Shaping a nanobody against a DUF4160 protein

An aspartate on a target helix sits amid side chains from all three of this nanobody's binding loops. The site takes in that helix and a strand of a DUF4160 domain-containing protein from Pseudomonadota. Nothing here is measured in a lab: every structure and outcome is a computed prediction.

The target sequence: MVTTARFDDVRVVIYSNDHRPCHVHVMNWEHEAVFHLRCPEGPPQLRINYGFTYRRLKLLCALLTEDLAYQCQQWKEIHGDFD

The starting nanobody: QVQLQESGGGLVQAGGSLRLSCAASGGTSSIFAMAWFRQAPGKAREFAAGIKWSGGKTDYEDSVKGRFTISRDNAKNTMYLQMNSLKPEDTAVYYCAARDRLNFGGGWSPEDFDYWGKGTQVTVSS

The predicted pose of the binder on its target:
Amino acid sequence: MVTTARFDDVRVVIYSNDHRPCHVHVMNWEHEAVFHLRCPEGPPQLRINYGFTYRRLKLLCALLTEDLAYQCQQWKEIHGDFD
Amino acid sequence: QVQLQESGGGLVQAGGSLRLSCAASGGTSSIFAMAWFRQAPGKAREFAAGIKWSGGKTDYEDSVKGRFTISRDNAKNTMYLQMNSLKPEDTAVYYCAARDRLNFGGGWSPEDFDYWGKGTQVTVSS
């Protein structure tokens, strides 16, 4: 598990034993969501949401979009390819 | 730890131009955003221009829009501020600041930023 970013109580995480397509988990102690990054071009796309509000997810997606190249590079460093 | 070093400040006549540079070193892979802040004598430090490091998205304080251009060179870990059409009210110490990904967010307040340079003086004479 690699934490690639933090926002308030939320972590952006890539699991080393996960599989394609390239994605990140965003989580706190209560909630979790999964964004498909759609590397290298994006945009990130929400796939799963457990408990986050739509407003919070929209903000998280915007931040991930602004940081997409880095998040994709972290995925590639861990998994070798995007898909 | 990220270290920031500004350069390019100086004295310039109103209407003139300056280009500031901020070189980042240390753990620079953790940088999410960088910004220029400025502090005029007797005033609070305020946001001037910012850039998201990975994607290059920029934002500007209203009084500098159209006159200042922020840019980056990721290969050199260096941020720039091109300042054109300078006015006496642009006189300030300009600070480079960087925001860590472990403090991810969209804000441009001084308290949002984790790493700071020592500042470079810009003086615009009339």
């Amino acid at each position: 598990m690699v934490t690639t970013a933090r926002f308030d109580d939320v972590r952006v995480v890539i699991y080393s034993n996960d599989h394609r397509p390239c994605h990140v988990h965003v989580m706190n102690w209560e909630h979790e969501a999964v964004f498909h990054l759609r590397c290298p071009e994006g945009p990130p796309q929400l796939r799963i949401n457990y408990g986050f509000t739509y407003r919070r997810l929209k903000l998280l997606c915007a931040l991930l979009t602004e940081d997409l190249a880095y998040q994709c590079q972290q995925w590639k460093e861990i998994h070798g390819d995007f898909d | 730890q990220v270290q920031l070093q500004e350069s390019g400040g100086g004295l310039v006549q109103a209407g003139g131009s300056l280009r500031l540079s901020c070189a980042a070193s240390g753990g620079t892979s953790s940088i999410f955003a960088m910004a220029w802040f400025r502090q005029a004598p007797g005033k609070a430090r305020e946001f001037a221009a910012g850039i998201k490091w990975s994607g290059g998205k920029t934002d500007y304080e209203d009084s500098v829009k159209g006159r200042f251009t922020i840019s980056r060179d990721n290969a050199k870990n260096t941020m720039y501020l091109q300042m054109n059409s300078l006015k006496p009210e642009d006189t300030a110490v300009y600070y480079c600041a960087a925001r860590d990904r472990l403090n991810f967010g969209g804000g441009w307040s001084p308290e949002d930023f984790d790493y700071w340079g020592k500042g470079t003086q810009v003086t615009v004479s009339s």

Numbering runs sequentially along each chain, without an antibody scheme. The aspartate is the target's D67, next to an acidic neighbor, E66. Nanobody residues F32 in CDR1 and S54 in CDR2 lie against D67, while R101 in CDR3 forms a salt bridge with it. Each variant is built from, and compared with, the best design so far, called the parent sequence.

Is S29D+S54E a gain-of-affinity variant? No, predicted affinity falls, and no reliable pose emerges. The parent's S29 only grazes target Y70, but S54 hydrogen-bonds to the backbone of target A69 and Y70. A glutamate there may disrupt those bonds and put negative charge beside D67.

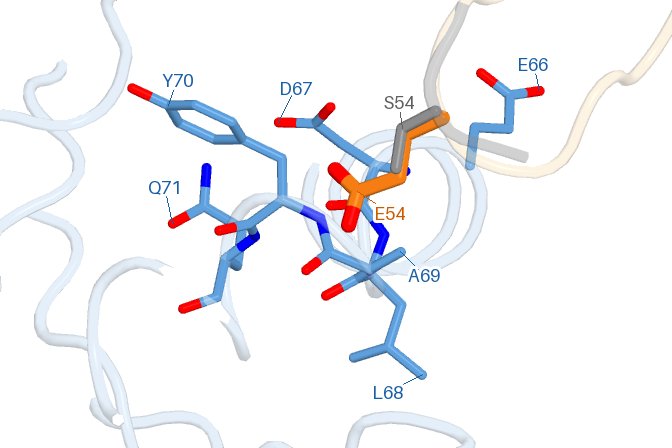
S54E overlaid on the parent's pose near target D67, A69 and Y70, with the old side chain gray, the new one orange and target residues blue. Only one of the repeated predictions is pictured each time, with dashes for its possible hydrogen bonds; some don't hold up in repeat predictions, and the text doesn't count them.

Is S29D+F32L worth pursuing for binding? No, it is predicted to bind worse, with an uncertain placement. Leucine in CDR1 may cover target D67 less well than the phenylalanine ring, though S29D, shared with the previous variant, could also be responsible.

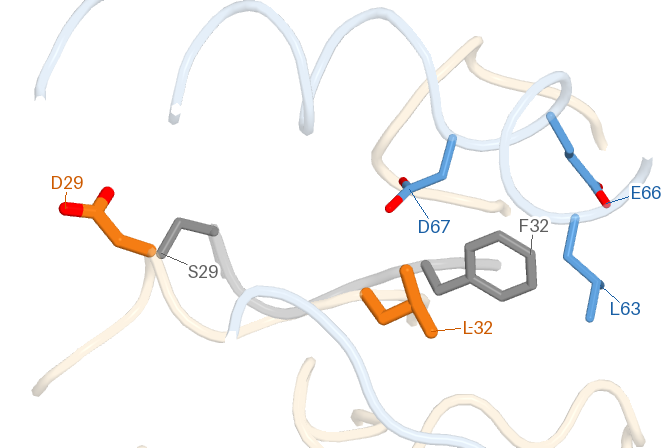
F32L and S29D, shown with target L63, E66 and D67.

Does G55Q+G106M damage binding? It doesn't; predicted binding improves. Both glycines hardly reach the target. In CDR2, Q55 now rests against target E66 and L68 and hydrogen-bonds to the A69 backbone. In CDR3, M106 spreads across target L59, A62, L63 and E66, a largely nonpolar helix surface that suits a flexible, oily side chain. Either could drive the gain, which comes despite nanobody F104 losing side-chain contact with target R6. Both enter the parent sequence.

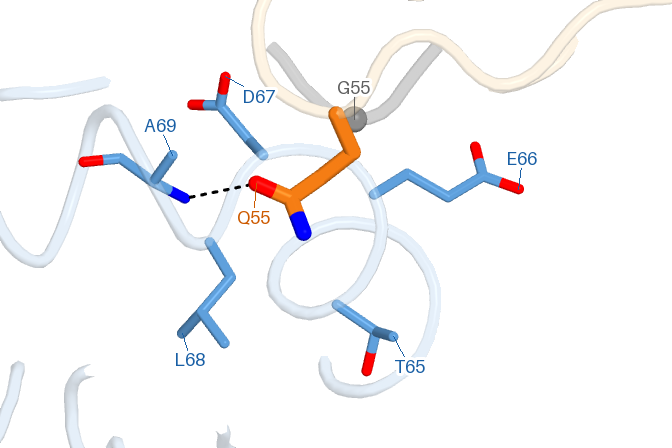
G55Q beside target E66, L68 and A69.

What is the verdict on R101K+G105I: tighter, looser or the same? Much looser, the prediction says, with no trustworthy pose. The parent's R101 lies against target A5 and Y70, bridges to D67 and pairs backbone to backbone with R6. Lysine keeps the charge but lacks arginine's flat, multi-donor tip. Isoleucine may also crowd the loop where G105 skims target F7 and L63.

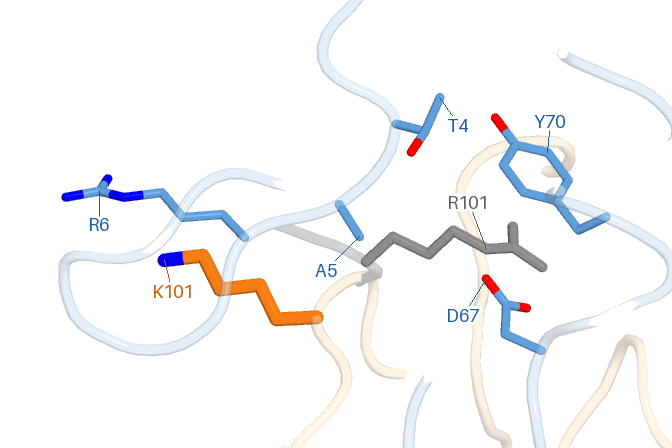
R101K overlaid on the parent's pose near target A5, R6, D67 and Y70.

Does S54E+F104T gain affinity? No, predicted affinity drops sharply, and the complex is unsettled. The parent's F104 sits between strand and helix, touching target A5, F7, L63 and D67. Small, polar threonine probably underfills that space, while S54E again removes the hydrogen-bonding serine.

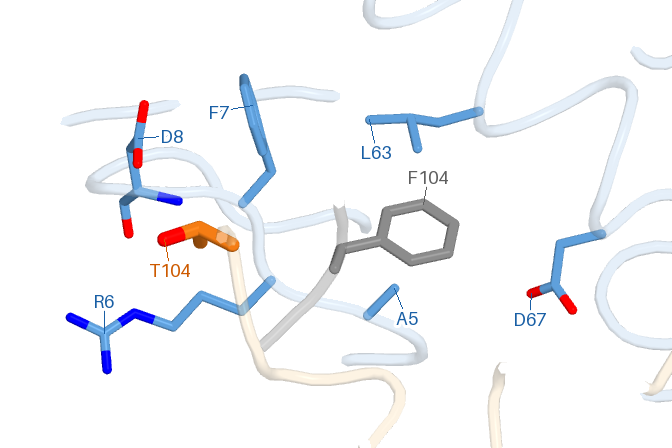
F104T overlaid on the parent's pose near target A5, F7, L63 and D67.

Is K52S+N103Q worth pursuing? No, it is expected to bind far worse, and its pose is doubtful. Nanobody K52 forms a salt bridge with target E66, which short, neutral serine cannot replace. That seems the likelier cost, since N103 only brushes target R6.

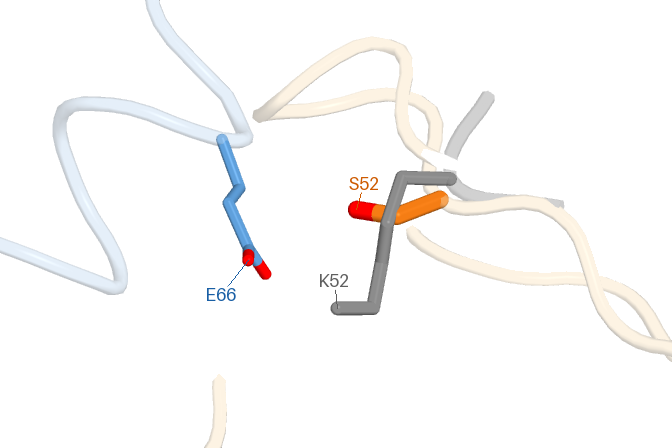
K52S overlaid on the parent's pose near target E66.

Does L102T+M106G harm binding? It does; modelled binding suffers badly, leaving no dependable pose. Glycine gives up the methionine's reach across the target helix, and threonine offers less nonpolar surface than L102 lays against target R6. The starting design manages with G106, so that reversal alone may not explain the result.

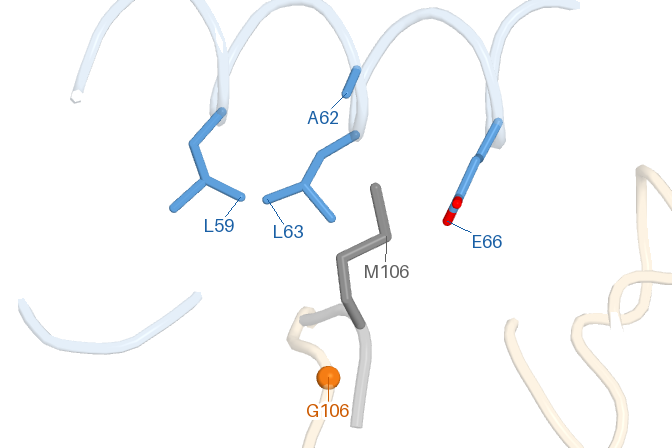
M106G beside target L59, A62, L63 and E66.

Is F32K+L102F tighter, looser or the same? Far looser in the prediction, with no clear placement. This parent's F32 touches target L63 as well as D67, so lysine trades nonpolar cover for a charge, even if acids are nearby. A rigid ring at 102 may also fit less well against target R6.

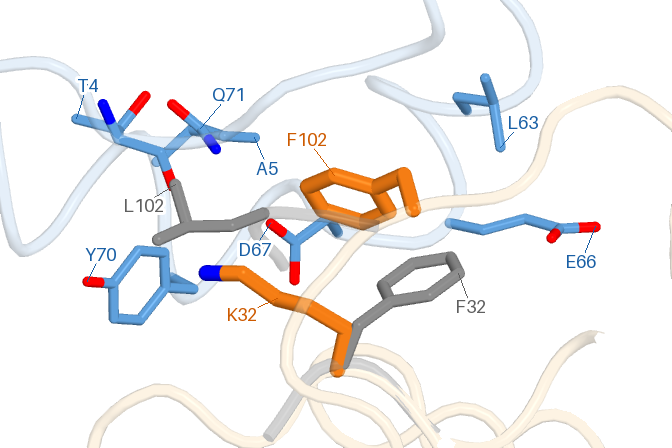
L102F and F32K overlaid on the parent's pose near target A5, L63, D67 and Y70.

Is K52R+F104L a gain-of-affinity pair? Yes, predicted affinity improves greatly. R52 keeps the salt bridge to target E66. L104 holds on to target A5, F7 and L63 and the backbone bond with R6, while exchanging contact with D67 for contact with R6. Nanobody F32 slips off L63. Leucine may fit the nonpolar space more neatly than a ring, but these modest shifts don't explain so large a gain. Both substitutions are carried forward.

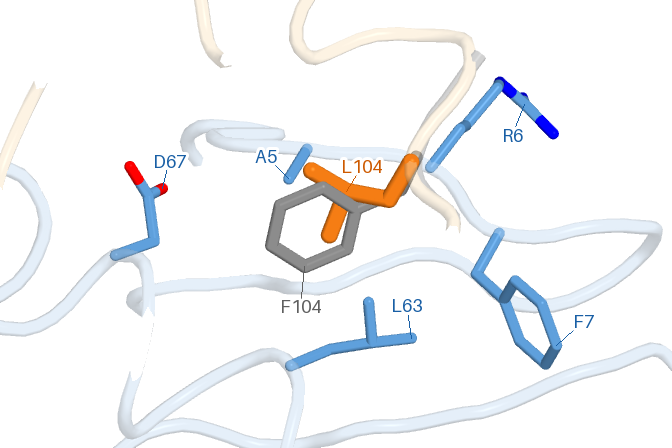
F104L among target A5, R6, F7, L63 and D67.

Does R101E+N103G merit pursuing? No, computed binding is much worse, and the pose is unreliable. Glutamate puts a negative charge where arginine pairs with target D67, probably turning attraction into repulsion. Glycine at 103 removes little contact but could slacken CDR3.

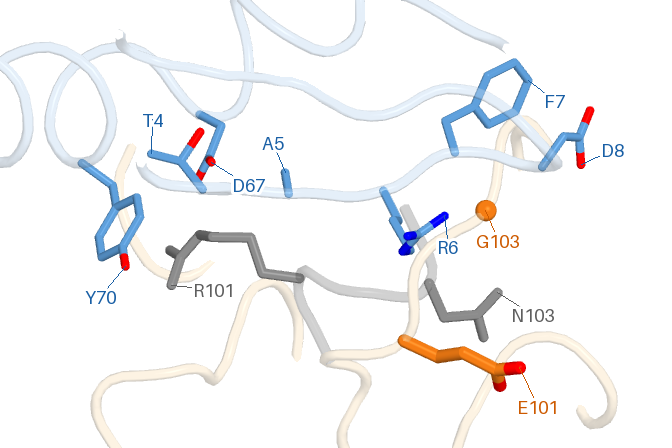
R101E and N103G overlaid on the parent's pose near target R6, D67 and Y70.

Does F32W+G105S hurt binding? It does, severely, according to a prediction that finds no convincing pose. The parent's F32 now lies against target E66 and D67, where tryptophan may be too bulky. G105, close to target L63, may have no room for a side chain, or may bend the loop as only glycine readily can.

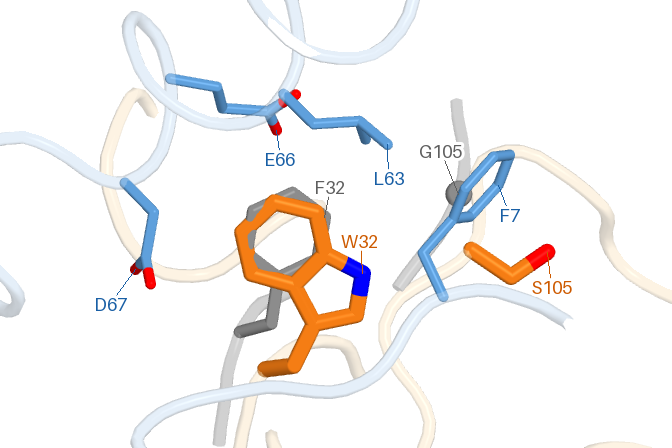
F32W and G105S near target F7, L63, E66 and D67.

Where does S54K+R101F land: tighter, looser or the same? Much looser, as modelled, and without a credible pose. Phenylalanine at 101 cannot form the salt bridge to target D67. Lysine at 54 suits the local charge but is probably too long to mimic serine's bonds to the target backbone.

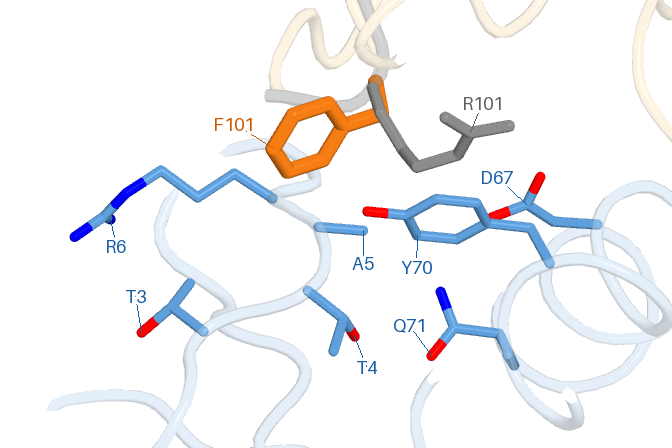
R101F overlaid on the parent's pose near target A5, R6, D67 and Y70.

Does S29D+S54E gain affinity in the current parent sequence? No, predicted affinity falls steeply, though this time there is a pose to inspect. D29 grazes target Y70 just as serine does. E54 leans on Y70 but loses the contact with D67 and the bonds to the A69 and Y70 backbone. Nanobody Q55 also shifts its hydrogen bond from the backbone of target A69 to that of T65. This suggests that a small residue at 54 keeps CDR2 seated.

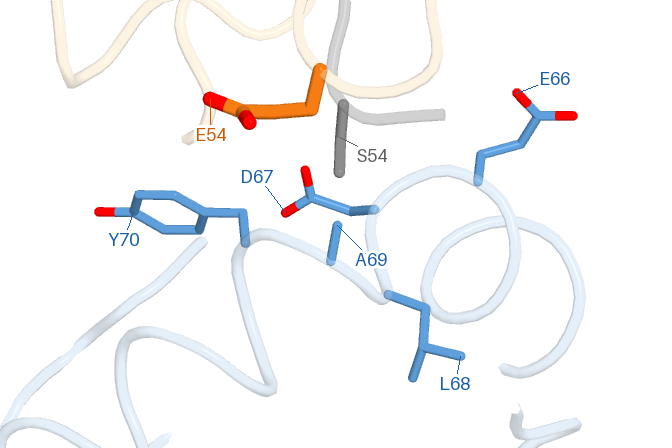
S54E beside target D67, A69 and Y70.

Is S29N+K57N worth pursuing? Yes, it is predicted to bind far better. N29 still only skims target Y70. In CDR2, N57 replaces lysine's salt bridge to target E66 with a hydrogen bond and close contact. Nanobody R52 also loses its bridge to E66, R101 lies less closely against D67 while keeping its bridge, and F32 regains target L63. A short, neutral partner may suit E66 better than a second long cation, though neither substitution is tested alone. Both join the parent sequence.

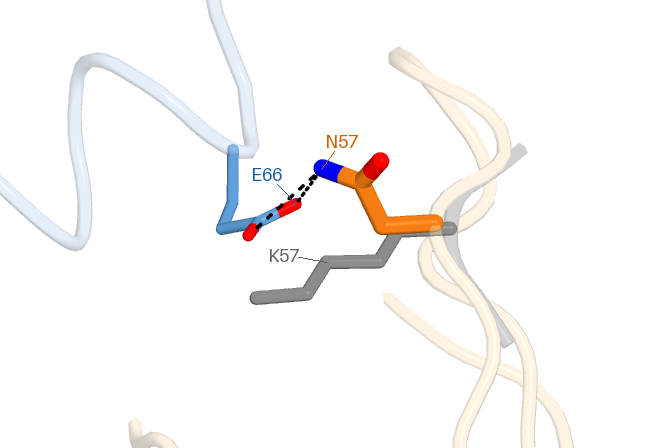
K57N beside target E66.

Does F32Y+L104R damage binding? It does; predicted binding is far weaker, with the placement in doubt. Arginine brings a charge to where L104 meets target A5, F7 and L63, right beside the target's own R6. Tyrosine adds a hydroxyl to a ring already fitted against target L63, E66 and D67.

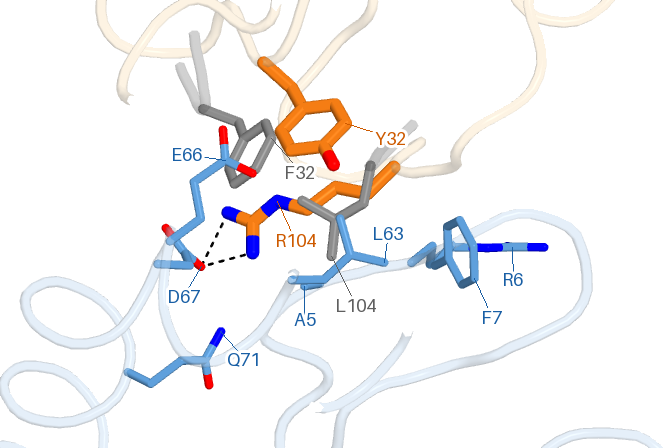
L104R and F32Y near target R6, F7, L63 and D67.

Does S54T+R101S come out tighter, looser or the same? Far looser by prediction, with no firm pose. Serine at 101 is too short and uncharged to replace arginine's reach to target Y70 and D67. Threonine at 54 keeps a hydroxyl, but its extra methyl may crowd the approach to the target backbone.

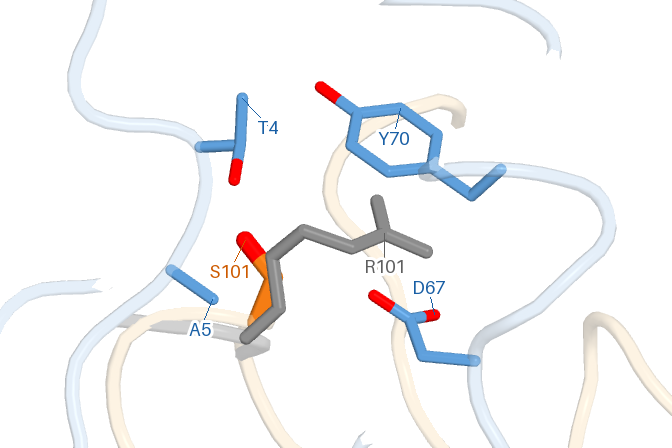
R101S overlaid on the parent's pose near target A5, D67 and Y70.

The best design carries S29N+K52R+G55Q+K57N+F104L+G106M. It is predicted to bind far better than the start, with a confidently modelled interface.

Its sequence: QVQLQESGGGLVQAGGSLRLSCAASGGTNSIFAMAWFRQAPGKAREFAAGIRWSQGNTDYEDSVKGRFTISRDNAKNTMYLQMNSLKPEDTAVYYCAARDRLNLGMGWSPEDFDYWGKGTQVTVSS

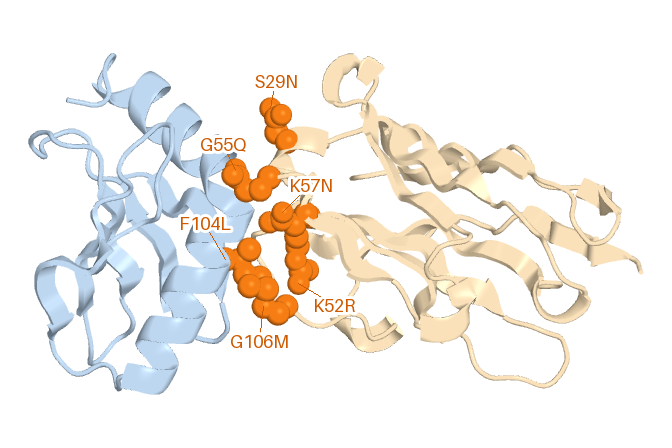
The final complex, with the target pale blue, the nanobody pale orange and side chains that differ from the start as orange spheres.

So what does this target want? Substitutions always come in pairs here, so single-position preferences are inferences. In CDR3, the predictions favor arginine at 101 to pair with target D67, leucines at 102 and 104 along the strand, and methionine at 106 over target A62 and L63. The backbones of 101 and 104 both bond to target R6. In CDR2, they favor serine at 54 and glutamine at 55 for bonding to the target backbone around A69, with arginine at 52 and asparagine at 57 against target E66. In CDR1, they favor phenylalanine at 32, covering target L63, E66 and D67.

The predictions argue against acids near target D67, polar or charged side chains at 104, anything larger than serine at 54, and replacing the nanobody's F32, R101 or G105. Although the site is acidic, more salt bridges need not help: the favored design keeps the one to D67 and meets E66 with close fit and a hydrogen bond.